# Lab notebook: a two-helix minibinder on a phage tail assembly chaperone

The target is a phage tail assembly chaperone from Pseudomonadota, possibly one domain of it. The binder is a 64-residue minibinder. Both the structures and the outcome calls below are computed; no affinity has been measured.

Target sequence: MFKIEDQPKLVEWPVSVNVPQDGGKIKKNTFTAEFELITQEELDAIYKDGGTDVDLLRQVLFNCTGVCDAEGKPIDFNDDLRDKLINIPYVRSALVAAYVECSHGKAAARKN

Starting binder sequence: SREQLRELFDWFAESMTLFLINLAGQAEEEGLTPEEVEFKYELFMDFMMDQFGVRLENILEQDQ

Predicted complex (target, then binder):
């Protein structure tokens, strides 16, 4: 018997952001996101209503740990931090990619 | 509408471009094998094609 309630509602997943920096540096930003796994129907509904990646992440990104300010101090997750991260194109793209991997985690085993 | 279609293609192009830049950086930084890169690409492409289809169908239904 399959019990649908056994699936996790919130899942922590690593996010890797590797972007070119001024002066030719590559800054590695690795942090952990906590995502809500939604159904395919819910995902489709977001984009069907004219939503974008921003709308998806606003719905599913519940927490981030390991995000620091310019001085290296951890930033507590809140709505302002979520919006700041989502508004940075390289960060937004990394978050979507991580969410896709997170939502297909069990399917990834077939690749190996 | 034509504007909705333009927005759909712009979204697809921008999303794929940003993803590929991040994937390339991730592959270099984390030492991803070609197989790992291909797998991450396939997952993201499947996601993009699915949502492209959902949005396209909605646009076509509204143009009836």
């Amino acid at each position: 018997m399959f019990k649908i309630e056994d699936q996790p509602k919130l899942v922590e997943w690593p996010v890797s952001v590797n972007v070119p920096q001024d002066g030719g540096k590559i800054k590695k930003n690795t942090f952990t996101a906590e995502f809500e796994l939604i159904t395919q129907e819910e995902l489709d509904a977001i984009y069907k209503d004219g939503g974008t990646d921003v709308d998806l992440l606003r719905q599913v990104l519940f927490n981030c740990t390991g995000v620091c300010d310019a001085e290296g101090k951890p930033i507590d997750f809140n709505d302002d931090l979520r919006d700041k991260l989502i508004n940075i194109p390289y960060v937004r793209s990394a978050l979507v990619a991580a969410y896709v991997e997170c939502s297909h985690g069990k399917a990834a085993a077939r690749k190996n | 509408s034509r504007e909705q279609l333009r927005e759909l293609f712009d979204w697809f192009a921008e999303s794929m471009t940003l993803f590929l830049i991040n994937l390339a950086g991730q592959a270099e930084e984390e030492g991803l094998t070609p197989e790992e890169v291909e797998f991450k690409y396939e997952l993201f492409m499947d996601f993009m094609m699915d949502q492209f289809g959902v949005r396209l169908e909605n646009i076509l239904e509204q143009d009836q």

## The starting design and how it sits

The binder lays two helices on the target, mostly against target helices. In helix 1, binder W11 rests on target Y47 and hydrogen-bonds to D53, L18 covers P89, and Q26 and E30 meet S16. In helix 2, binder F47 fills a nonpolar patch made by target L43, Y47, L56, V96 and V100. F44 covers V96 and A97, L43 lies along E101 and H104, and K40 forms a salt bridge with E101. Near the end of helix 2, Q51, V54, R55 and N58 sit around target D44, Y47 and K48.

Each mutant is compared with the incumbent, the best design so far.

## E38→L with R55→H

Both replacements are in helix 2. Binder E38 has no lasting contact with the target, while R55 lies against target Y47.

Mutant E38→L, R55→H, scored against the target: a predicted loss in affinity. The incumbent stays.

L38 is still without a partner. H55 keeps Y47, adds G50, and hydrogen-bonds to the backbone of Y47 and G51. These contacts look richer, so they don't explain the loss, and the pair leaves it unassigned.

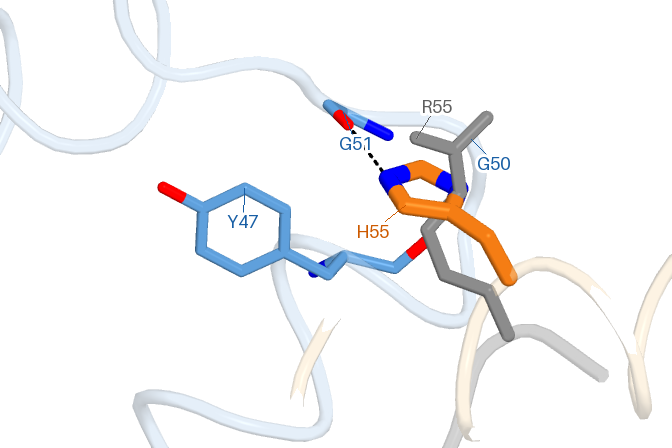
Close-up of R55→H, with the old side chain in gray, the new one in orange and target residues Y47, G50 and G51 in blue. Each close-up shows one of several predicted models, with close polar atoms joined by dashes; the text goes by what most predictions agree on, which may be fewer bonds.

## L43→W

Binder L43, in helix 2, lies against target E101 and H104.

The interface with the target after L43→W is predicted to be about as stable as before. The incumbent stays.

W43 keeps both neighbours. Elsewhere, W11 loses Y47, S15 loses its hydrogen bond to D53, and N22 trades the backbone of Y90 for that of S16. Leucine and tryptophan are both large and nonpolar, which may be why the swap is tolerated.

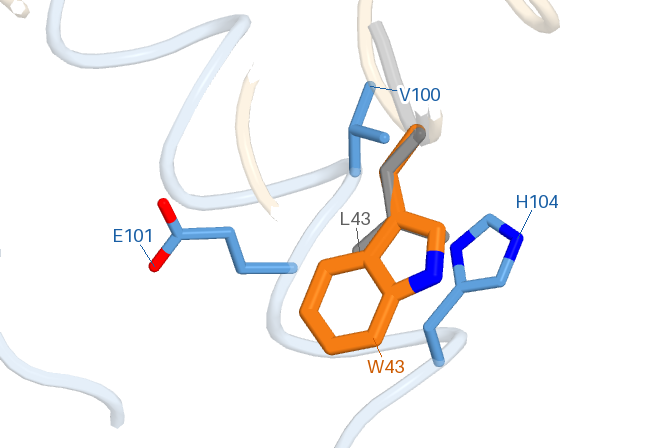
Close-up of L43→W with target residues V100, E101 and H104.

## E29→S

Binder E29, late in helix 1, touches target N18 and K28.

Here is the call for E29→S: predicted binding is up. S29 is carried forward.

S29 hydrogen-bonds to N18 and still touches K28. Nearby, N22 gives up the backbone of Y90 and hydrogen-bonds to the backbone of S16 and to both backbone and side chain of N18, while S15 loses D53. A smaller, uncharged side chain probably suits this spot better, even though glutamate's charge is opposite to that of K28.

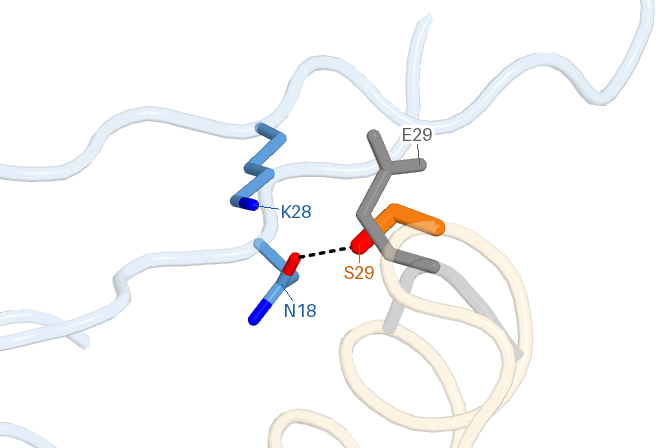
Close-up of E29→S with target residues N18 and K28.

## L18→S with Q51→W

Binder L18, in helix 1, covers target P89. Q51, in helix 2, hydrogen-bonds to D44 and rests on Y47.

Where L18→S and Q51→W are made together, this binder's predicted affinity slips. The incumbent stays.

S18 now touches Y90 instead of P89. W51 spreads over L43, I46, Y47, G51, T52, D53 and L56 and hydrogen-bonds to the backbone of G51. E14 gains a salt bridge with R92, but E30 loses S16, F47 loses L43 and V54 loses D44. Losing leucine's nonpolar surface at position 18 may matter, though the pair can't be separated. Wider contact from W51 evidently doesn't rescue it.

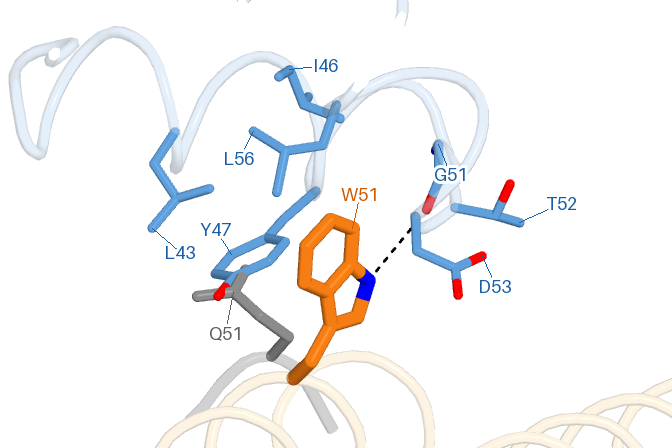
Close-up of Q51→W with target residues L43, I46, Y47, G51, T52, D53 and L56.

## Q26→N

Binder Q26, in helix 1, rests against target S16.

Following Q26→N, the target is expected to be bound worse than by the incumbent, which stays.

N26 leaves S16 and hydrogen-bonds to N18, while S29 loses its own bond to N18. The likely reason is length: asparagine is one carbon shorter than glutamine and gives up the S16 contact.

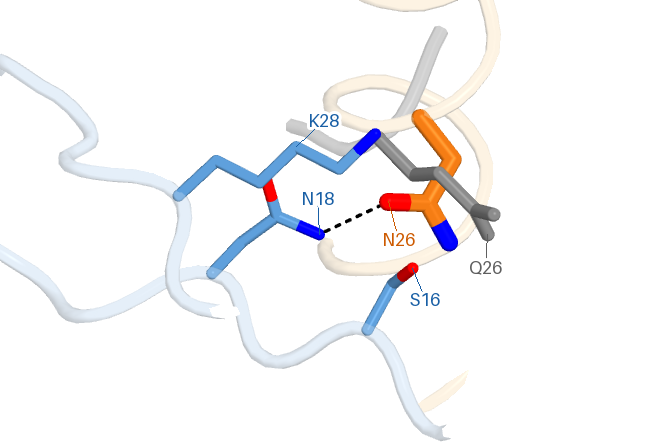
Close-up of Q26→N with target residues S16, N18 and K28.

## Q51→E

Binder Q51, tried above as tryptophan, hydrogen-bonds to target D44 and rests on Y47.

Mutant Q51→E, scored against the target: no predicted change in affinity. The incumbent stays.

E51 keeps Y47 but brings a second negative charge beside D44, and the hydrogen bond is gone. W11 also loses D53, and V54 loses Y47. A cost would be reasonable here, yet none is predicted; the similar size of the two side chains may help by preserving the contact with Y47.

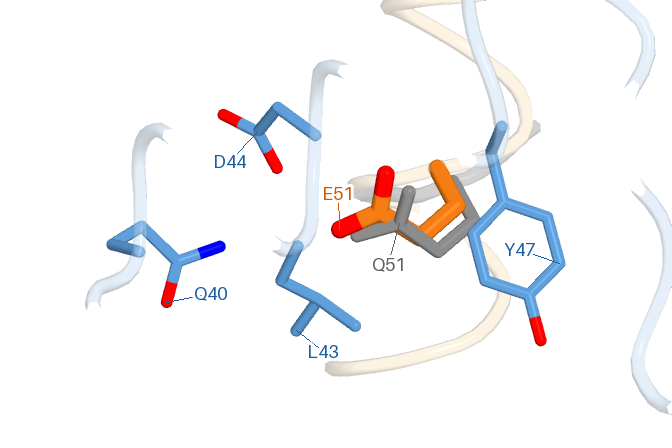
Close-up of Q51→E with target residues Q40, L43, D44 and Y47.

## F39→W with F47→M

Both positions are in helix 2. Binder F39 touches target K106, and F47 fills the patch of L43, Y47, L56, V96 and V100.

The interface with the target after F39→W and F47→M is predicted to be less stable. The incumbent stays.

W39 keeps K106 and adds E101. M47 holds on only to V100. The shrunken contact at position 47 is the likelier cause, since methionine lacks phenylalanine's broad ring, but the two replacements are untested apart.

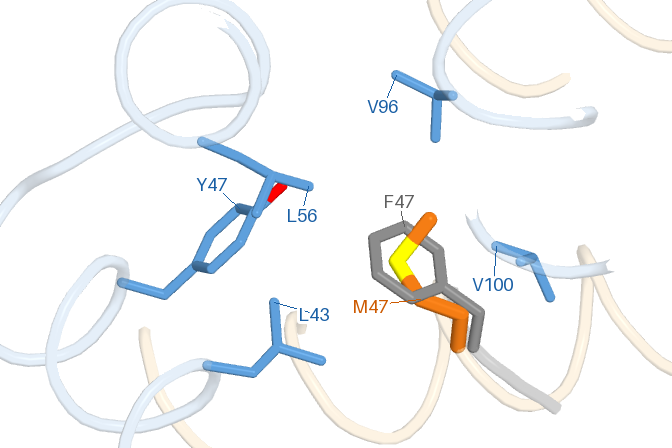
Close-up of F47→M with target residues L43, Y47, L56, V96 and V100.

## K40→R with L43→K

Binder K40 forms the salt bridge with target E101, and its helix 2 neighbour L43 rests on E101 and H104.

Here is the call for K40→R with L43→K: predicted binding is down, and by a large margin. The incumbent stays.

The model can't place this mutant reliably on the target, so there are no new contacts to read. K40→R keeps the positive charge, whereas L43→K puts a charge where leucine was nonpolar. That makes L43→K the likelier culprit, but this is inference from a pair.

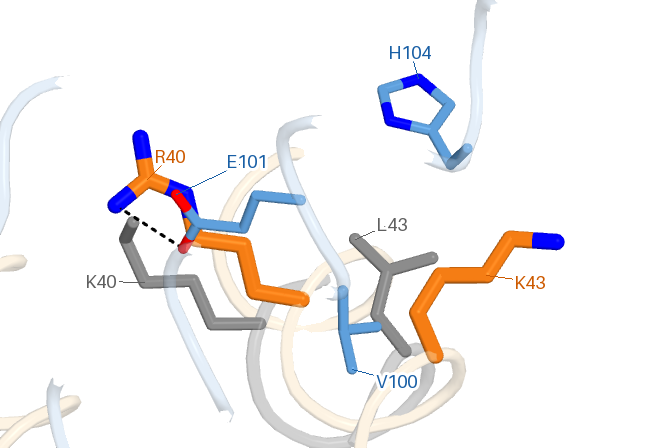
Close-up of K40→R and L43→K with target residues V100, E101 and H104.

## F44→Y with D50→H

Binder F44, in helix 2, covers target V96 and A97. D50, further along, hydrogen-bonds to Q40 but puts its negative charge near that of D44.

Where F44→Y and D50→H are made, this binder's predicted affinity climbs. Both are carried forward.

Y44 keeps V96 and A97. H50 keeps Q40 and adds a hydrogen bond to D44, while W11 loses its packing with D53. Removing the clash of charges at D44 is a plausible reason, though the share due to each replacement is unknown.

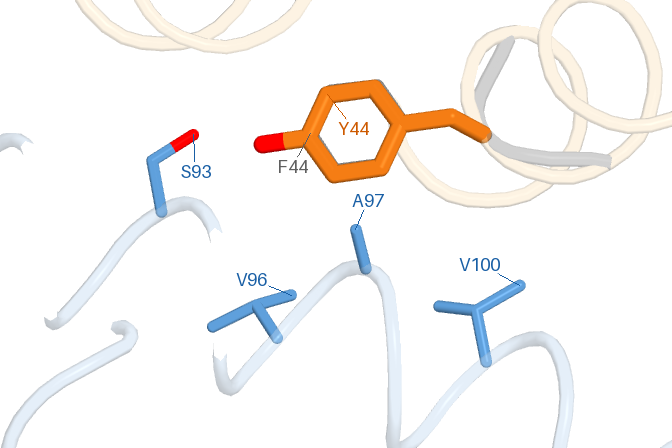
Close-up of F44→Y with target residues S93, V96, A97 and V100.

## L32→E with N58→R

Binder L32, in the loop between the helices, has no lasting contact with the target. N58, near the end of helix 2, lies against K48 and hydrogen-bonds to its backbone.

Following L32→E and N58→R, the target is expected to be bound worse than by the incumbent, which stays.

E32 finds no partner. R58 leaves K48 for G50, and S29 and E30 lose their hydrogen bonds to N18 and S16. Arginine may be poorly suited beside K48, which is also positive, but L32→E can't be excluded.

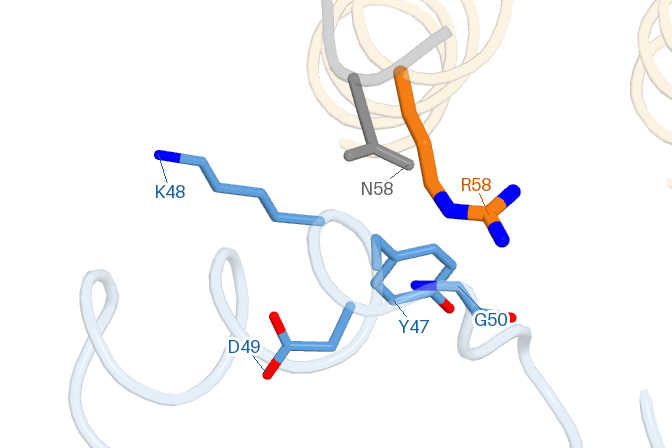
Close-up of N58→R with target residues Y47, K48, D49 and G50.

## L18→V with E30→W

Both positions are in helix 1. Binder L18 covers target P89 and S93, and E30 hydrogen-bonds to S16 and touches K28.

Mutant L18→V, E30→W, scored against the target: a predicted loss in affinity. The incumbent stays.

V18 keeps its neighbours and adds Y90. W30 touches S16, K28 and N29 without the hydrogen bond. E14 gains R92 and S15 gains D53; N22 trades the backbone of S16 and N18 for that of Y90, and R55 loses Y47. Losing glutamate's charge and hydrogen bond may outweigh the added surface, but the pair stays unresolved.

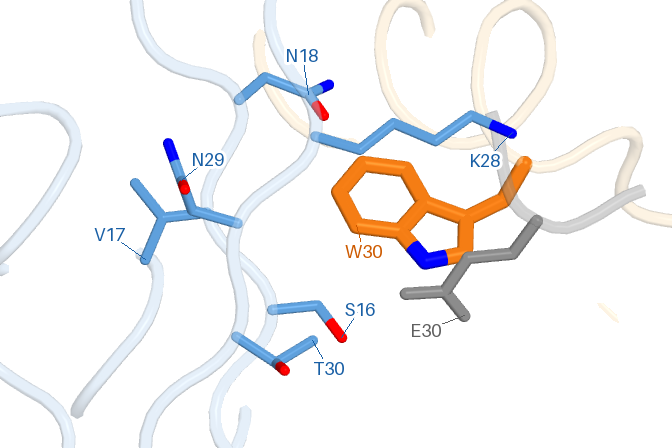
Close-up of E30→W with target residues S16, V17, N18, K28, N29 and T30.

## Q26→S with F47→Y

Binder Q26 rests against target S16. Binder F47 sits on target L43, Y47, V96 and V100.

The interface with the target after Q26→S and F47→Y is predicted to be less stable. The incumbent stays.

S26 swaps S16 for a hydrogen bond to N18, as N26 does. Binder Y47 keeps L43, V96 and V100 and hydrogen-bonds to target Y47 and D53; W11 regains contact with D53. The shorter side chain at position 26 is one plausible cause, and the added polar group at position 47 is another.

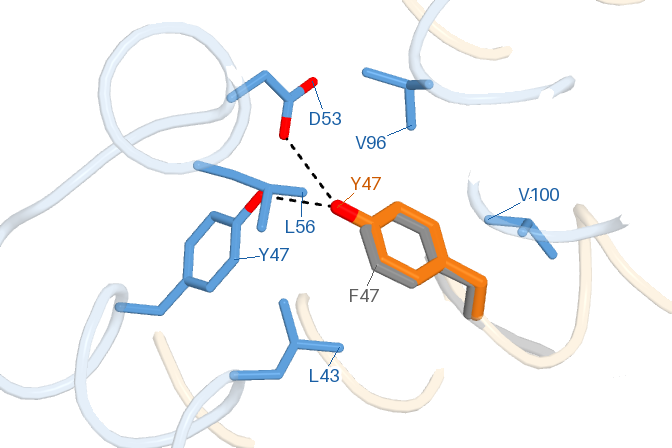
Close-up of F47→Y with target residues L43, Y47, D53, L56, V96 and V100.

## S29→G

Binder S29, itself an earlier replacement, hydrogen-bonds to target N18 and touches K28.

Here is the call for S29→G: predicted binding is flat. The incumbent stays.

G29 has no side chain and no lasting contact. The hydrogen bond to N18 therefore seems dispensable, which suggests that the earlier gain comes more from removing glutamate than from adding serine.

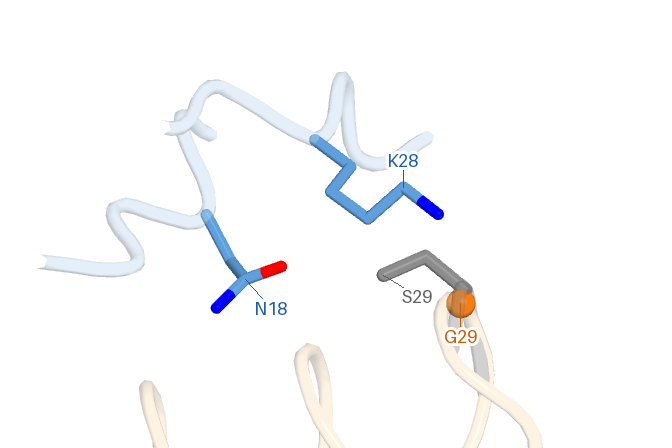
Close-up of S29→G with target residues N18 and K28.

## S1→M with Q51→M

Binder S1, at the loose start of the chain, has no lasting contact with the target. Q51 hydrogen-bonds to D44 and rests on Y47.

Where S1→M and Q51→M are made, this binder's predicted affinity climbs. Both are carried forward.

M1 still touches nothing lasting. M51 gives up D44 and lies against L43 and Y47. A flexible nonpolar side chain probably suits those two neighbours, although S1→M is never tested alone.

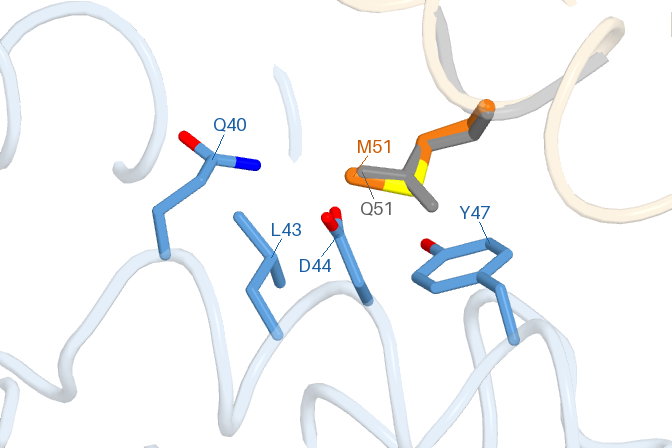
Close-up of Q51→M with target residues Q40, L43, D44 and Y47.

## E36→K with R55→F

Both positions are in helix 2. Binder E36 touches target K111, and R55 lies against Y47.

Following E36→K and R55→F, the target is expected to be bound worse than by the incumbent, which stays.

Neither K36 nor F55 keeps a lasting contact, and binder F47 loses target Y47. Lysine facing K111 sets like charges together, a plausible cost, but the loss of R55 may count as well.

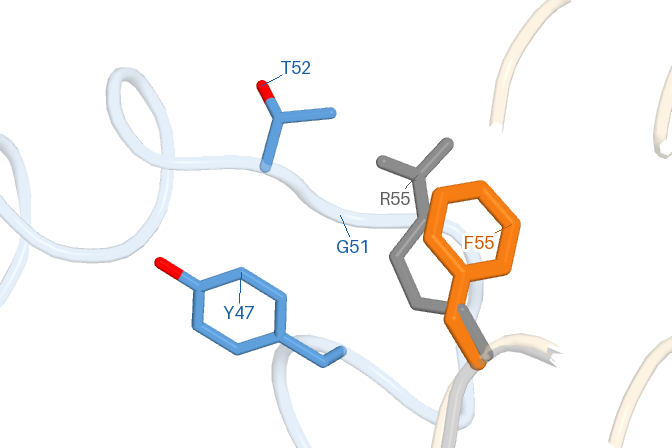
Close-up of R55→F with target residues Y47, G51 and T52.

## E36→D

Binder E36 touches target K111.

Mutant E36→D, scored against the target: no predicted change in affinity. The incumbent stays.

D36 is shorter and loses K111, and L43 loses V100. Keeping the negative charge may be enough here, or the contact may simply matter little.

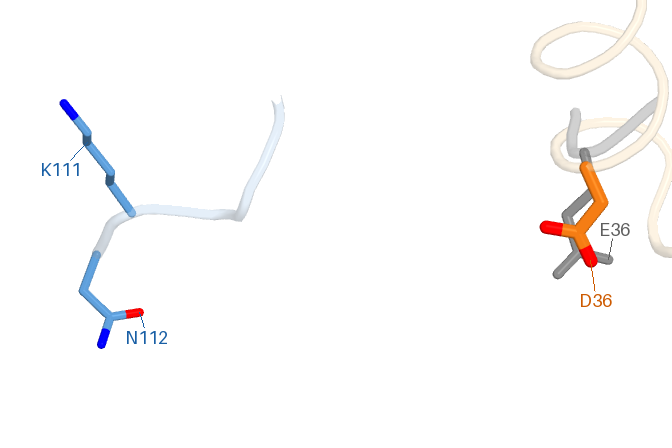
Close-up of E36→D with target residues K111 and N112.

## T33→N

Binder T33, in the loop between the helices, has no lasting contact with the target.

The interface with the target after T33→N is predicted to be about as stable as before. The incumbent stays.

N33 has no lasting contact either, which fits a flat result.

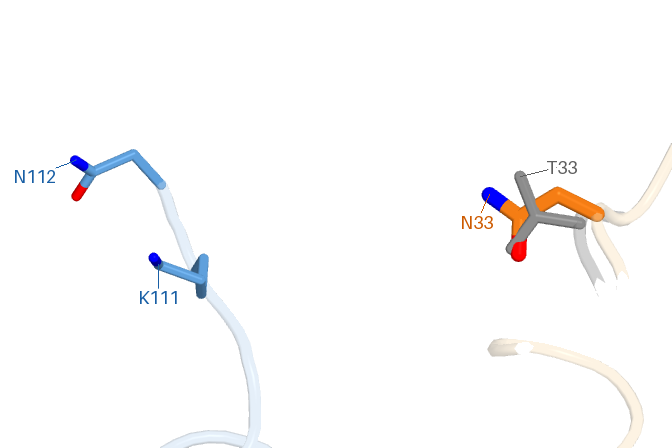
Close-up of T33→N with target residues K111 and N112.

## The final design

The last incumbent is the overall best. It carries S1→M, E29→S, F44→Y, D50→H and Q51→M, and its predicted binding is far better than the starting design's.

Final binder sequence: MREQLRELFDWFAESMTLFLINLAGQAESEGLTPEEVEFKYELYMDFMMHMFGVRLENILEQDQ

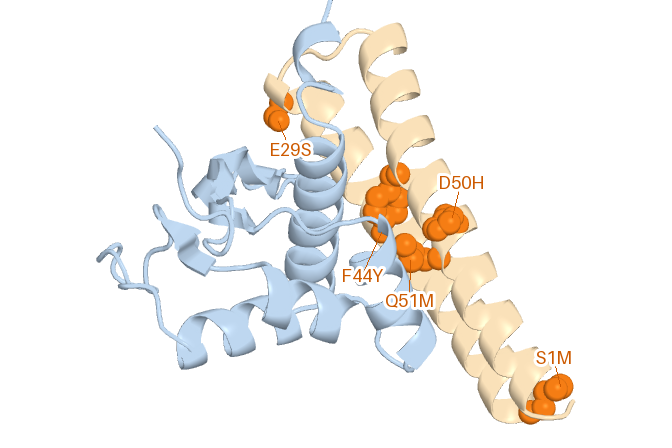
The whole final complex, with the target in pale blue, the binder in pale orange and the side chains that differ from the start as orange spheres.

## What this target wants from a binder

The predictions favor a nonpolar core on helix 2. Phenylalanine at 47 looks best against target L43, Y47, V96 and V100; methionine and tyrosine there each appear in a weaker pair. Position 43 accepts leucine or tryptophan, while lysine belongs to the pair with the largest loss. Position 44 takes an aromatic residue over V96 and A97.

Around target D44, the predictions favor histidine at 50 and methionine at 51, each with the caution that it arrived with a partner. Glutamate at 51 is merely neutral, and tryptophan there comes in a losing pair.

On helix 1, glutamine at 26 is favored for its reach to S16; asparagine alone is worse. Position 29 wants something small and uncharged, serine or glycine. Leucine at 18 and glutamate at 30 are safest kept, though their replacements were tested only in pairs.

Charge deserves care. Lysine at 40 pairs with E101, and an acidic residue at 36 suits the neighbourhood of K111. Extra positive charge near K48 or K111 appears only in losing pairs. Finally, more contacts don't guarantee a better prediction: H55 and W51 both gain neighbours in mutants that fall behind.